# A nanobody against ribosomal protein bS6

The starting design is a nanobody modelled against one helix and the neighbouring strand of bS6, a protein of the bacterial small ribosomal subunit. All structures and outcomes here are computed, and none has been confirmed by experiment.

Target sequence: MRSYEVIFILDPALGDDGVDAAIAAASGIVTKEGGEVAEVQKWGKKRLAYEIKKRREGHYAFLRLRAPVKAVTELERHLHIAESVLKFLTVLAPALRRRPVKAKASAPAPKESDTHGMTVGVHGEAVGSRRTGAEVQEA

Starting nanobody: QVQLVESGGGLVQAGGSLRLSCAASGFTDRIYLMAWYRQAPGKEREWVAAILVVNGETKYADSVKGRFTISRDNAKNTVYLQMNSLKPEDTAVYYCYVLSRRSYWGQGTQVTVSA

A model of the two together, with the target as the first chain:
């Protein structure tokens, strides 16, 4: 299970129900593959920096996931072939809490976070994201 | 404000049936899907079934296909899991899951299937 963020851009001709349907379909794939969608954001219709599939606008949708890599792979396959998807981007989400690998484990204690279910002193999880950046694929 | 109220768990003999319910209330944003997960002692939580709210499409884990049916009451934002032909390996805590702007989890309801 890893945390991912997925942004996808939808055909501007979709109405609100069409956008919601696309979000539901994407979310269903993640769920079916054993993941969970932690958050959904609709960023609205925006002008694109450049034309994609002869469109100058698109509806932006954002998903935050907790999912196995297989779920993300299947989601990307869906987004790649879906007619209403102009473009998508998947990023491995950074850890909510980063710890220095070595000496920084004794850095100031986290503020009031020990009562929020946070685990202190996780060393195997201290690895920050090693991803070189976001991958953007045209669907 | 957001509440998920689960019910319908209990003890049943193998081959028996149970129906779980989850009433969702207090949502101010669209609900995209509703689902059931389960967790057996010492195991990871696993997905069981889902329903996409917008069109009613259902999906099932292979281990429950043909035995379990997920359904929804559109008027009440209530999701159901009809569990038939229950087996001891279906013994778990069953969790309601609702995706809106955020994900929400129910408290869980115990299902115990005796041999």
């Amino acid at each position: 299970m890893r945390s991912y963020e997925v942004i996808f851009i939808l055909d501007p001709a979709l109405g609100d129900d069409g956008v919601d349907a696309a979000i539901a379909a994407a979310s269903g794939i993640v769920t079916k593959e054993g993941g969970e969608v932690a958050e959904v954001q609709k960023w609205g219709k925006k002008r694109l920096a450049y034309e994609i599939k002869k469109r100058r606008e698109g509806h932006y949708a954002f998903l935050r996931l907790r999912a196995p890599v297989k779920a993300v792979t299947e989601l990307e396959r869906h987004l790649h072939i879906a007619e209403s998807v102009l473009k998508f981007l998947t990023v491995l989400a950074p850890a909510l809490r980063r710890r220095p690998v070595k000496a920084k484990a004794s850095a100031p204690a986290p503020k009031e976070s020990d009562t929020h279910g946070m685990t202190v002193g996780v060393h195997g999880e201290a690895v920050g994201s090693r991803r070189t950046g976001a991958e953007v694929q045209e669907a | 404000q957001v509440q998920l109220v689960e019910s319908g768990g209990g003890l049943v003999q193998a081959g028996g049936s149970l129906r779980l319910s989850c009433a969702a209330s207090g949502f101010t944003d669209r609900i995209y899907l509703m689902a059931w997960y389960r967790q057996a002692p010492g195991k990871e939580r696993e997905w069981v079934a889902a329903i996409l709210v917008v069109n009613g499409e259902t999906k099932y884990a292979d281990s429950v296909k043909g035995r379990f049916t997920i359904s929804r009451d559109n008027a009440k934002n209530t999701v159901y899991l009809q569990m038939n032909s229950l087996k001891p390996e279906d013994t778990a805590v069953y969790y309601c899951y609702v995706l809106s702007r955020r994900s929400y989890w129910g408290q869980g309801t115990q299902v115990t299937v005796s041999a």

Numbering is sequential along each chain, with no antibody scheme. Residues belong to the nanobody unless marked as the target's.

CDR1 and CDR2 cover the helix, where Arg30 forms salt bridges with target Asp17 and Asp20, and Tyr32 reaches across to the strand. CDR3 follows that strand, making backbone hydrogen bonds to target Ala38 and Val40. Framework residues Tyr37, Trp47 and Trp105 gather around the helix's far end. Each variant is compared with the best design so far, called the reference.

1. A35L enlarges a CDR1 alanine that only grazes target Thr31. In the predictions, this change seems strongly unfavorable to binding, and the reference stays. No reliable pose emerges, perhaps because leucine needs more room than this site offers.

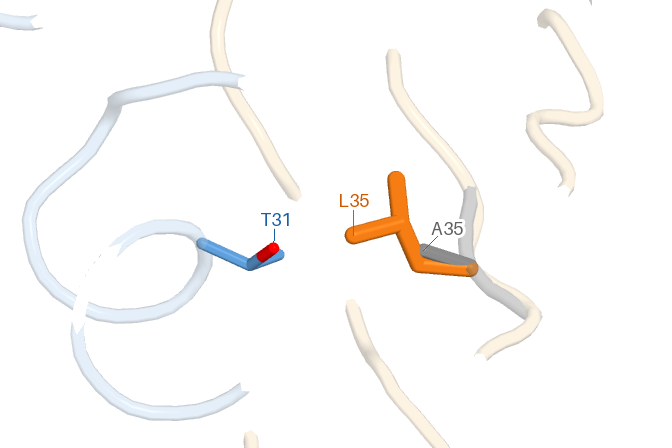
A35L laid onto the reference pose near target Thr31, with the old side chain gray, the new one orange and the target blue. The close-ups each come from a single predicted structure, whose polar contacts are dashed; the description keeps to bonds found in a majority of the models.

2. Y32L/V54Y/K59R alters CDR1 and CDR2. Tyr32 lies against target Asp20, Ile23, Ala24 and Val40, Val54 against target Ala21, and Lys59 against target Gly28 and Lys32. Predicted binding trails far behind that of the reference. The complex is too uncertain to read, though losing the ring at 32 and adding bulk at 54 are both plausible causes.

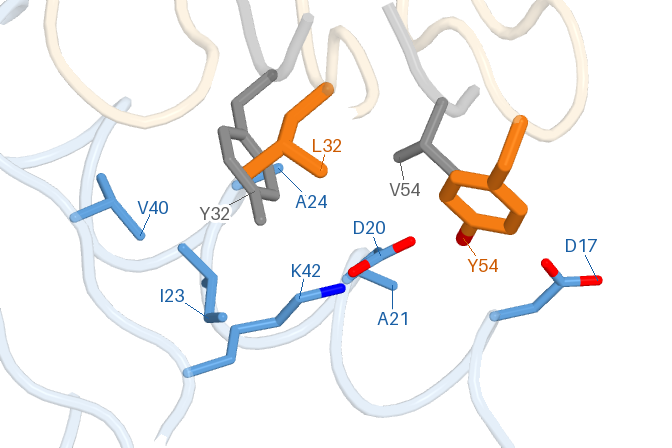
Y32L and V54Y near target Asp20, Ala21, Ile23 and Val40.

3. Y32D/V54D/S100T puts acids in place of the same Tyr32 and Val54, and alters Ser100 in CDR3, which brushes target Val40. The variant shows much poorer predicted binding and has no dependable pose. The new carboxylates may sacrifice nonpolar packing and be repelled by target Asp17 and Asp20.

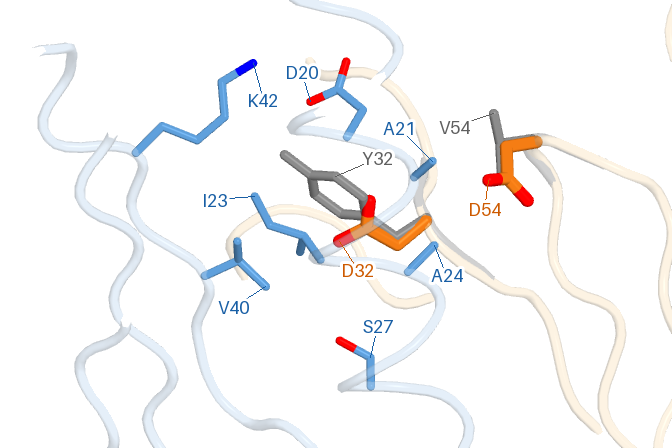
Y32D and V54D laid onto the reference pose near target Asp20, Ala21 and Ile23.

4. R30L/V54T/S103E replaces the salt-bridging Arg30, makes Val54 more polar, and swaps out Ser103, which hydrogen-bonds to target Glu36 and the backbone of target Ala38. Our model estimates that these changes diminish binding. It cannot place the nanobody with confidence. Removing a positive charge and adding a negative one probably suits this acidic surface poorly.

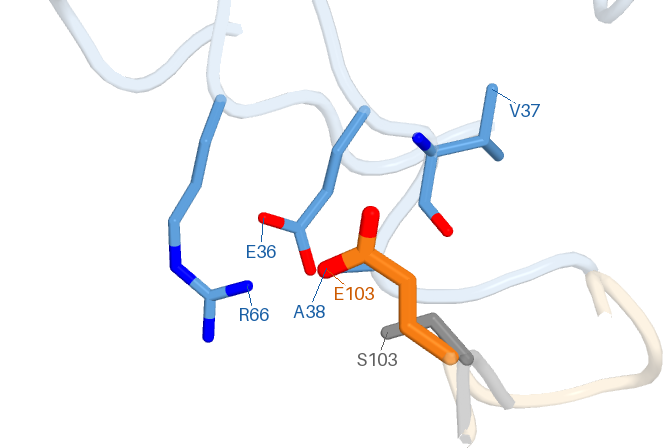
S103E laid onto the reference pose near target Glu36, Val37 and Ala38.

5. R101N shortens and neutralizes a CDR3 residue whose backbone pairs with that of target Val40. Placed in the reference, it seems highly favorable to predicted binding, and this variant becomes the reference. The backbone bond survives while the pose shifts: Tyr97 now packs against and hydrogen-bonds to target Thr31, and Val54 reaches target Asp17. In exchange, Arg30, Leu33 and Tyr37 release target Asp17, Ser27 and Gly35, respectively. Asparagine adds no contact itself, so the benefit may come from reseating the nanobody.

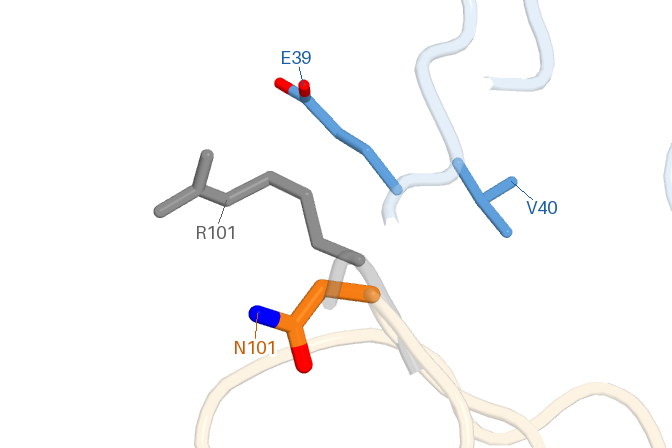
R101N beside target Glu39 and Val40.

6. S103G removes the side chain of a serine that now hydrogen-bonds to the backbone of target Val37. Computed binding resembles that of the reference, and the change is not adopted. The pose moves, but glycine keeps the bond between backbones, suggesting that the hydroxyl is dispensable.

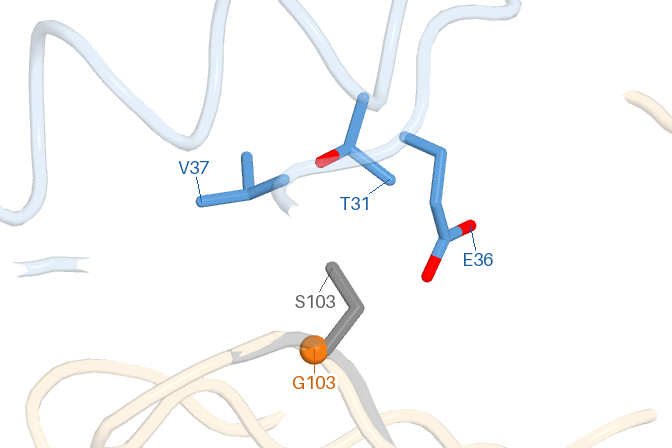
S103G near target Thr31, Glu36 and Val37.

7. Y32G/L52Y/V54I removes the Tyr32 ring and enlarges two CDR2 residues. Leu52 rests on target Ala21 and Ala24, and Val54 on target Asp17 and Ala21. The variant shows far poorer modelled binding. With no trustworthy pose, we can only suspect a cavity at 32 or crowding against the helix.

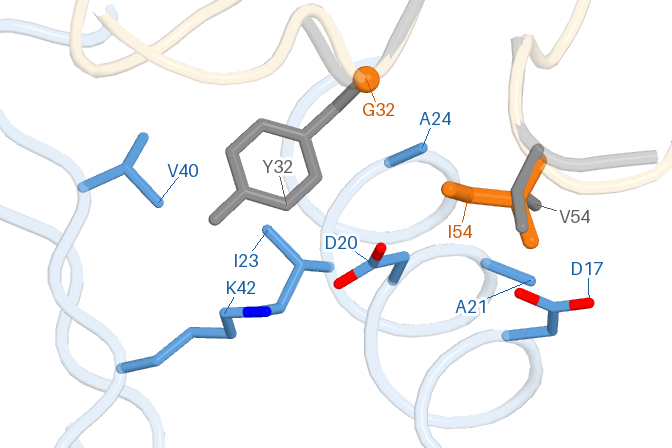
V54I and Y32G laid onto the reference pose near target Asp17, Ala21, Ile23 and Val40.

8. L33Y/R102K/S103G changes Leu33, which touches target Ala24, Arg102, which touches target Ala38, and Ser103 beside target Val37. Our model estimates that the combination sharply diminishes binding. Tyr33 additionally reaches target Gly28, Lys102 and Gly103 preserve the packing and backbone pairing, Tyr32 gains target Lys42, and Trp105 loses a hydrogen bond to target Glu36. These contacts do not explain so large a drop.

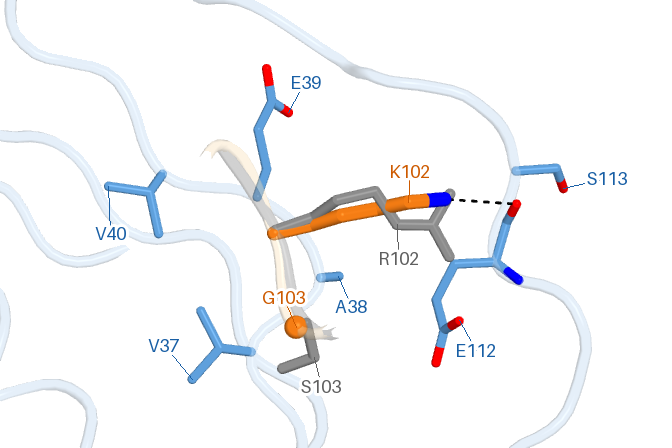
R102K and S103G near target Val37 and Ala38, with the reference laid onto the new pose.

9. Y32M/L52I/N101H alters Tyr32 between helix and strand, Leu52 on the helix alanines, and Asn101 opposite target Val40. The set seems very unfavorable to predicted binding. Ile52 and His101 retain their predecessors' contacts, whereas Met32 holds target Ile23 and Val40 but loses target Asp20 and Ala24. A flexible chain may cover this patch less well than a ring, although that change is not isolated.

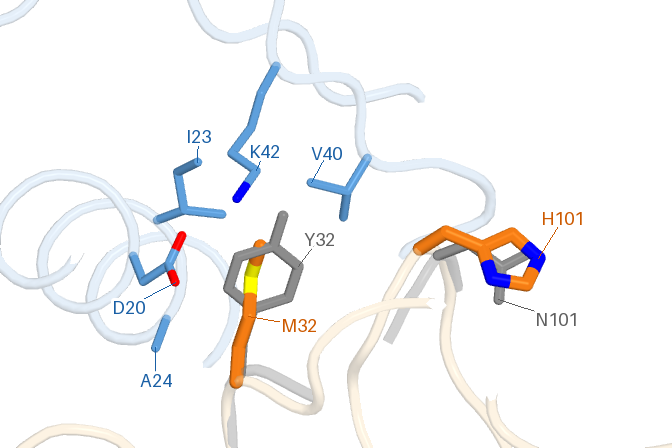
Y32M and N101H near target Asp20, Ile23, Ala24 and Val40.

10. L52I/R102K/S103G changes the residues facing target Ala21 and Ala24 on the helix and target Ala38 and Val37 on the strand. Predicted binding surpasses that of the reference, so all three changes join R101N in the new reference. Packing at 52 and 102 and backbone pairing at 103 persist, while Tyr32 gains target Lys42 and Trp105 loses its bond to target Glu36. Variant 8 shares that gain and loss, so they cannot alone explain the improvement. The comparison suggests that tyrosine at 33 is harmful, that isoleucine at 52 helps, or both.

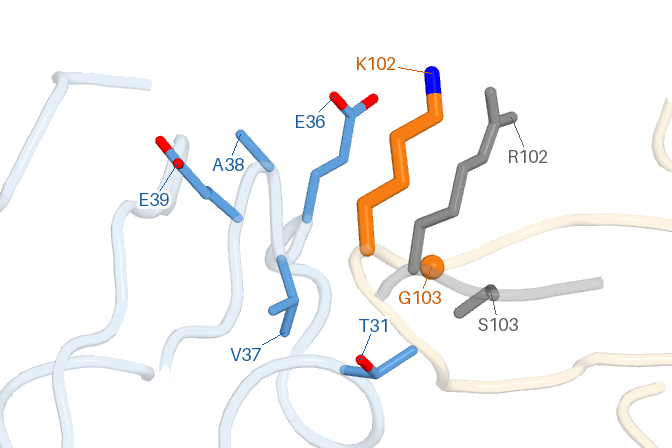
R102K and S103G near target Glu36, Val37 and Ala38.

11. Y97L/L99Q/G103R reworks CDR3, where Tyr97 bonds to target Thr31, Leu99 lies on target Ser27 and Val37, and Gly103 pairs with that valine's backbone. The variant shows much poorer computed binding. In a different pose, Leu97 has no stable partner, Gln99 keeps only target Val37, and Arg103 forms a salt bridge with target Glu36. The new charge pair apparently cannot repay the lost packing and hydrogen bonds.

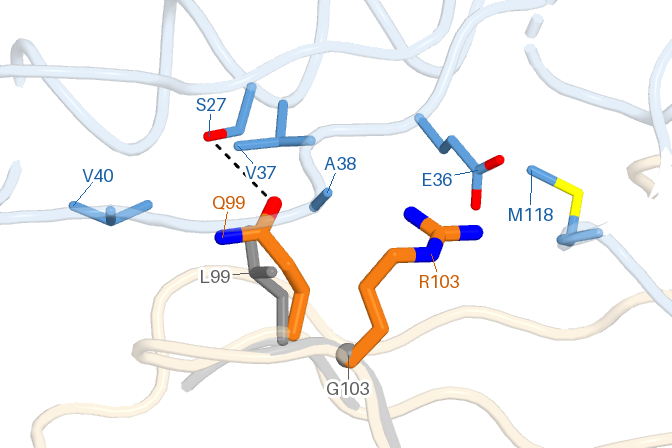
L99Q and G103R near target Ser27, Glu36 and Val37, with the reference laid onto the new pose.

12. Y32G/I52L/S100T strips away the ring spanning helix and strand, restores leucine against the helix alanines, and enlarges Ser100 near target Val40. Our model estimates that this greatly diminishes binding, and it finds no convincing pose. As in variant 7, the missing ring is a likely contributor, but its companions may matter too.

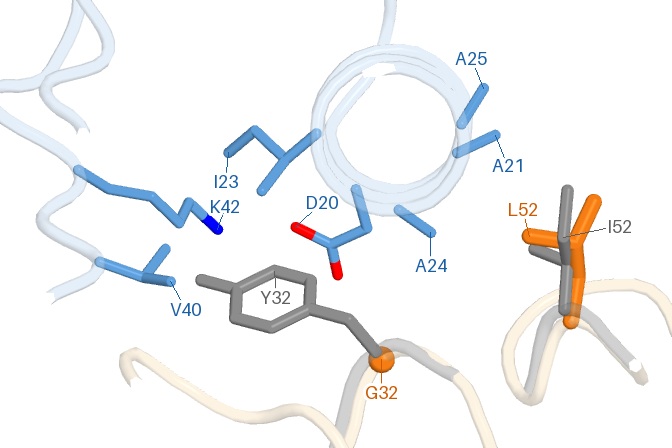
Y32G and I52L laid onto the reference pose near target Ala21, Ile23, Ala24 and Val40.

13. Y97S keeps a hydroxyl but drops the ring that lies against target Thr31. On its own, this change seems strongly unfavorable to modelled binding. Ser97 makes no lasting contact, and the pose shifts, separating Tyr37 from target Thr31 and Leu33 from target Ala24. Arg30 regains target Asp17 and Leu99 regains target Val40, without making up the loss. Serine is probably too short to stand in for tyrosine.

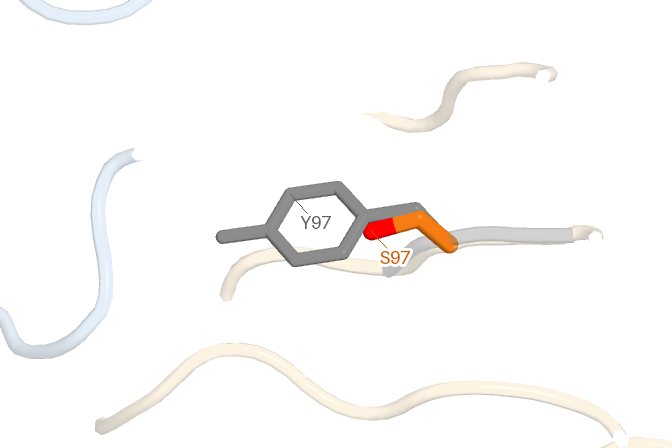
Y97S, with the reference laid onto the new pose and no target residue drawn.

14. R30Y replaces an arginine that forms a salt bridge with target Asp20 but also sits near the like charge of target Lys42. Predicted binding trails that of the reference. Tyr30 packs against and hydrogen-bonds to target Asp20, while Tyr32 loses target Lys42. The salt bridge appears to be worth more than any relief from repulsion.

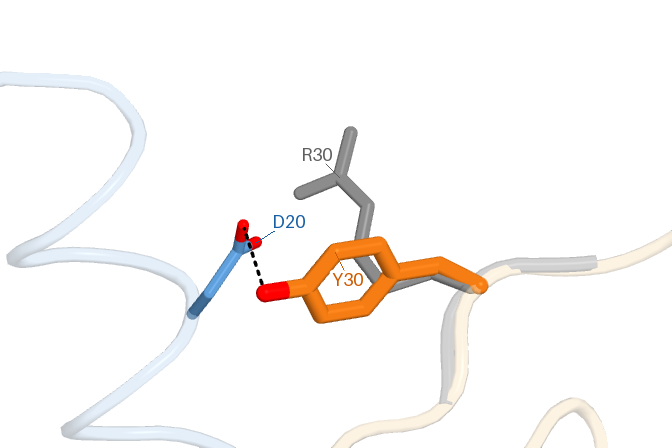
R30Y beside target Asp20, with the reference laid onto the new pose.

15. V54Y enlarges a valine nestled against target Asp17, Asp20 and Ala21. The variant shows far poorer predicted binding. Tyr54 touches only target Asp17, which suggests that the ring cannot fit where the compact valine sits.

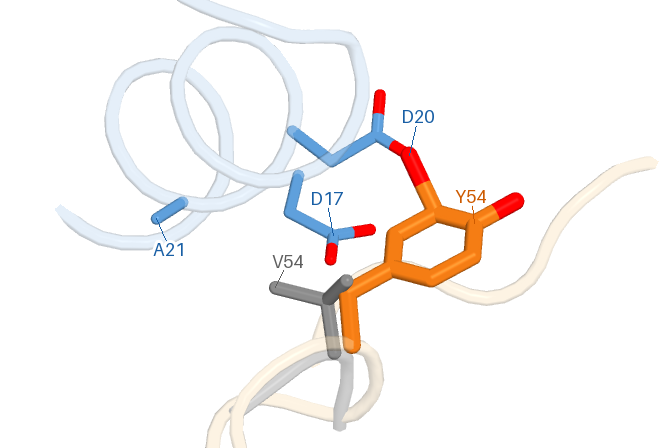
V54Y near target Asp17, Asp20 and Ala21.

16. R30Y/Y32F/N101L removes the charge facing target Asp20, the hydroxyl of the broadly packed Tyr32, and the amide of Asn101 opposite target Val40. Our model estimates that these changes greatly diminish binding. No pose is reliable enough to interpret. R30Y alone costs less, so the changes at 32, 101 or both probably add to the damage.

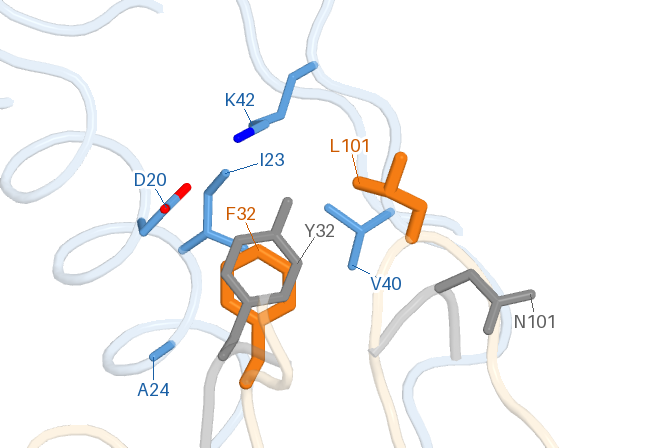
Y32F and N101L near target Asp20, Ile23, Val40 and Lys42.

17. Y97K exchanges the ring on target Thr31 for a long, positive side chain. It seems unfavorable to predicted binding, and the reference stays. Lys97 forms a salt bridge with target Glu36 and bonds to the backbone of target Val37. As the pose shifts, Trp47 and Lys59 gain helix contacts, while Tyr32 loses target Lys42 and Leu33 loses target Ala24. The new contacts may explain why lysine costs less than serine here.

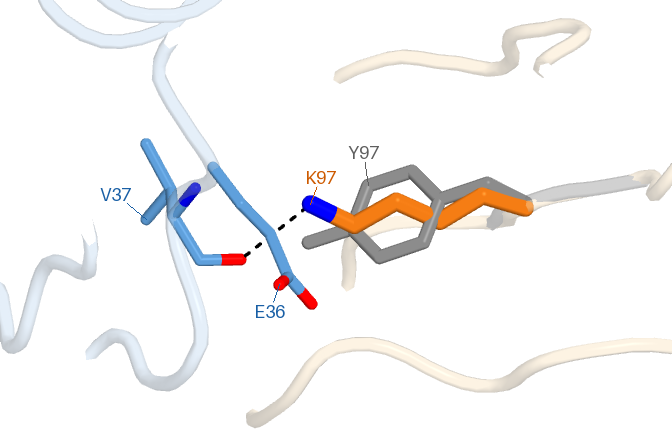
Y97K near target Glu36 and Val37, with the reference laid onto the new pose.

The best design overall is variant 10, carrying L52I/R101N/R102K/S103G. Its interface is modelled with confidence, and its predicted binding is far better than that of the starting design.

Final nanobody: QVQLVESGGGLVQAGGSLRLSCAASGFTDRIYLMAWYRQAPGKEREWVAAIIVVNGETKYADSVKGRFTISRDNAKNTVYLQMNSLKPEDTAVYYCYVLSNKGYWGQGTQVTVSA

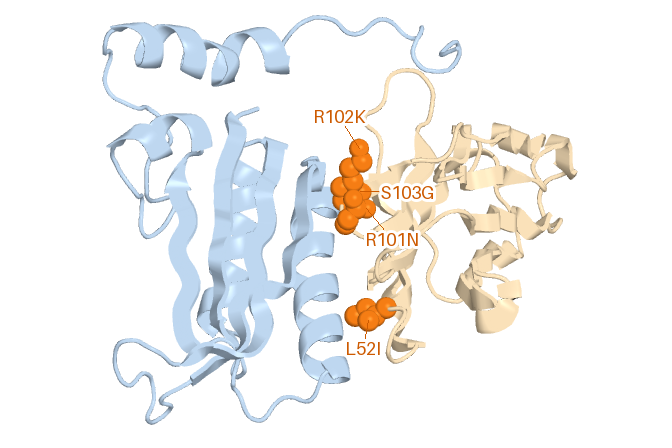
The final complex, with the target pale blue, the nanobody pale orange and the side chains that differ from the start as orange spheres.

Along the target helix, the predictions favor a positive charge at 30 for target Asp20, a compact nonpolar residue at 54 against target Asp17 and Ala21, and tyrosine at 97 to pack against and bond to target Thr31. Single changes support each of these. Combined changes suggest keeping tyrosine at 32 between helix and strand, and aliphatic residues at 33, 52 and 99.

Along the strand, they favor backbone pairing from 101 and 103 to target Val40 and Val37. Asparagine in place of arginine at 101 gives the clearest gain, serine or glycine serves at 103, and lysine is accommodated at 102. They argue against extra bulk at 35 and 54 and, less certainly, against a ring at 33 or acids facing the target's acidic patches.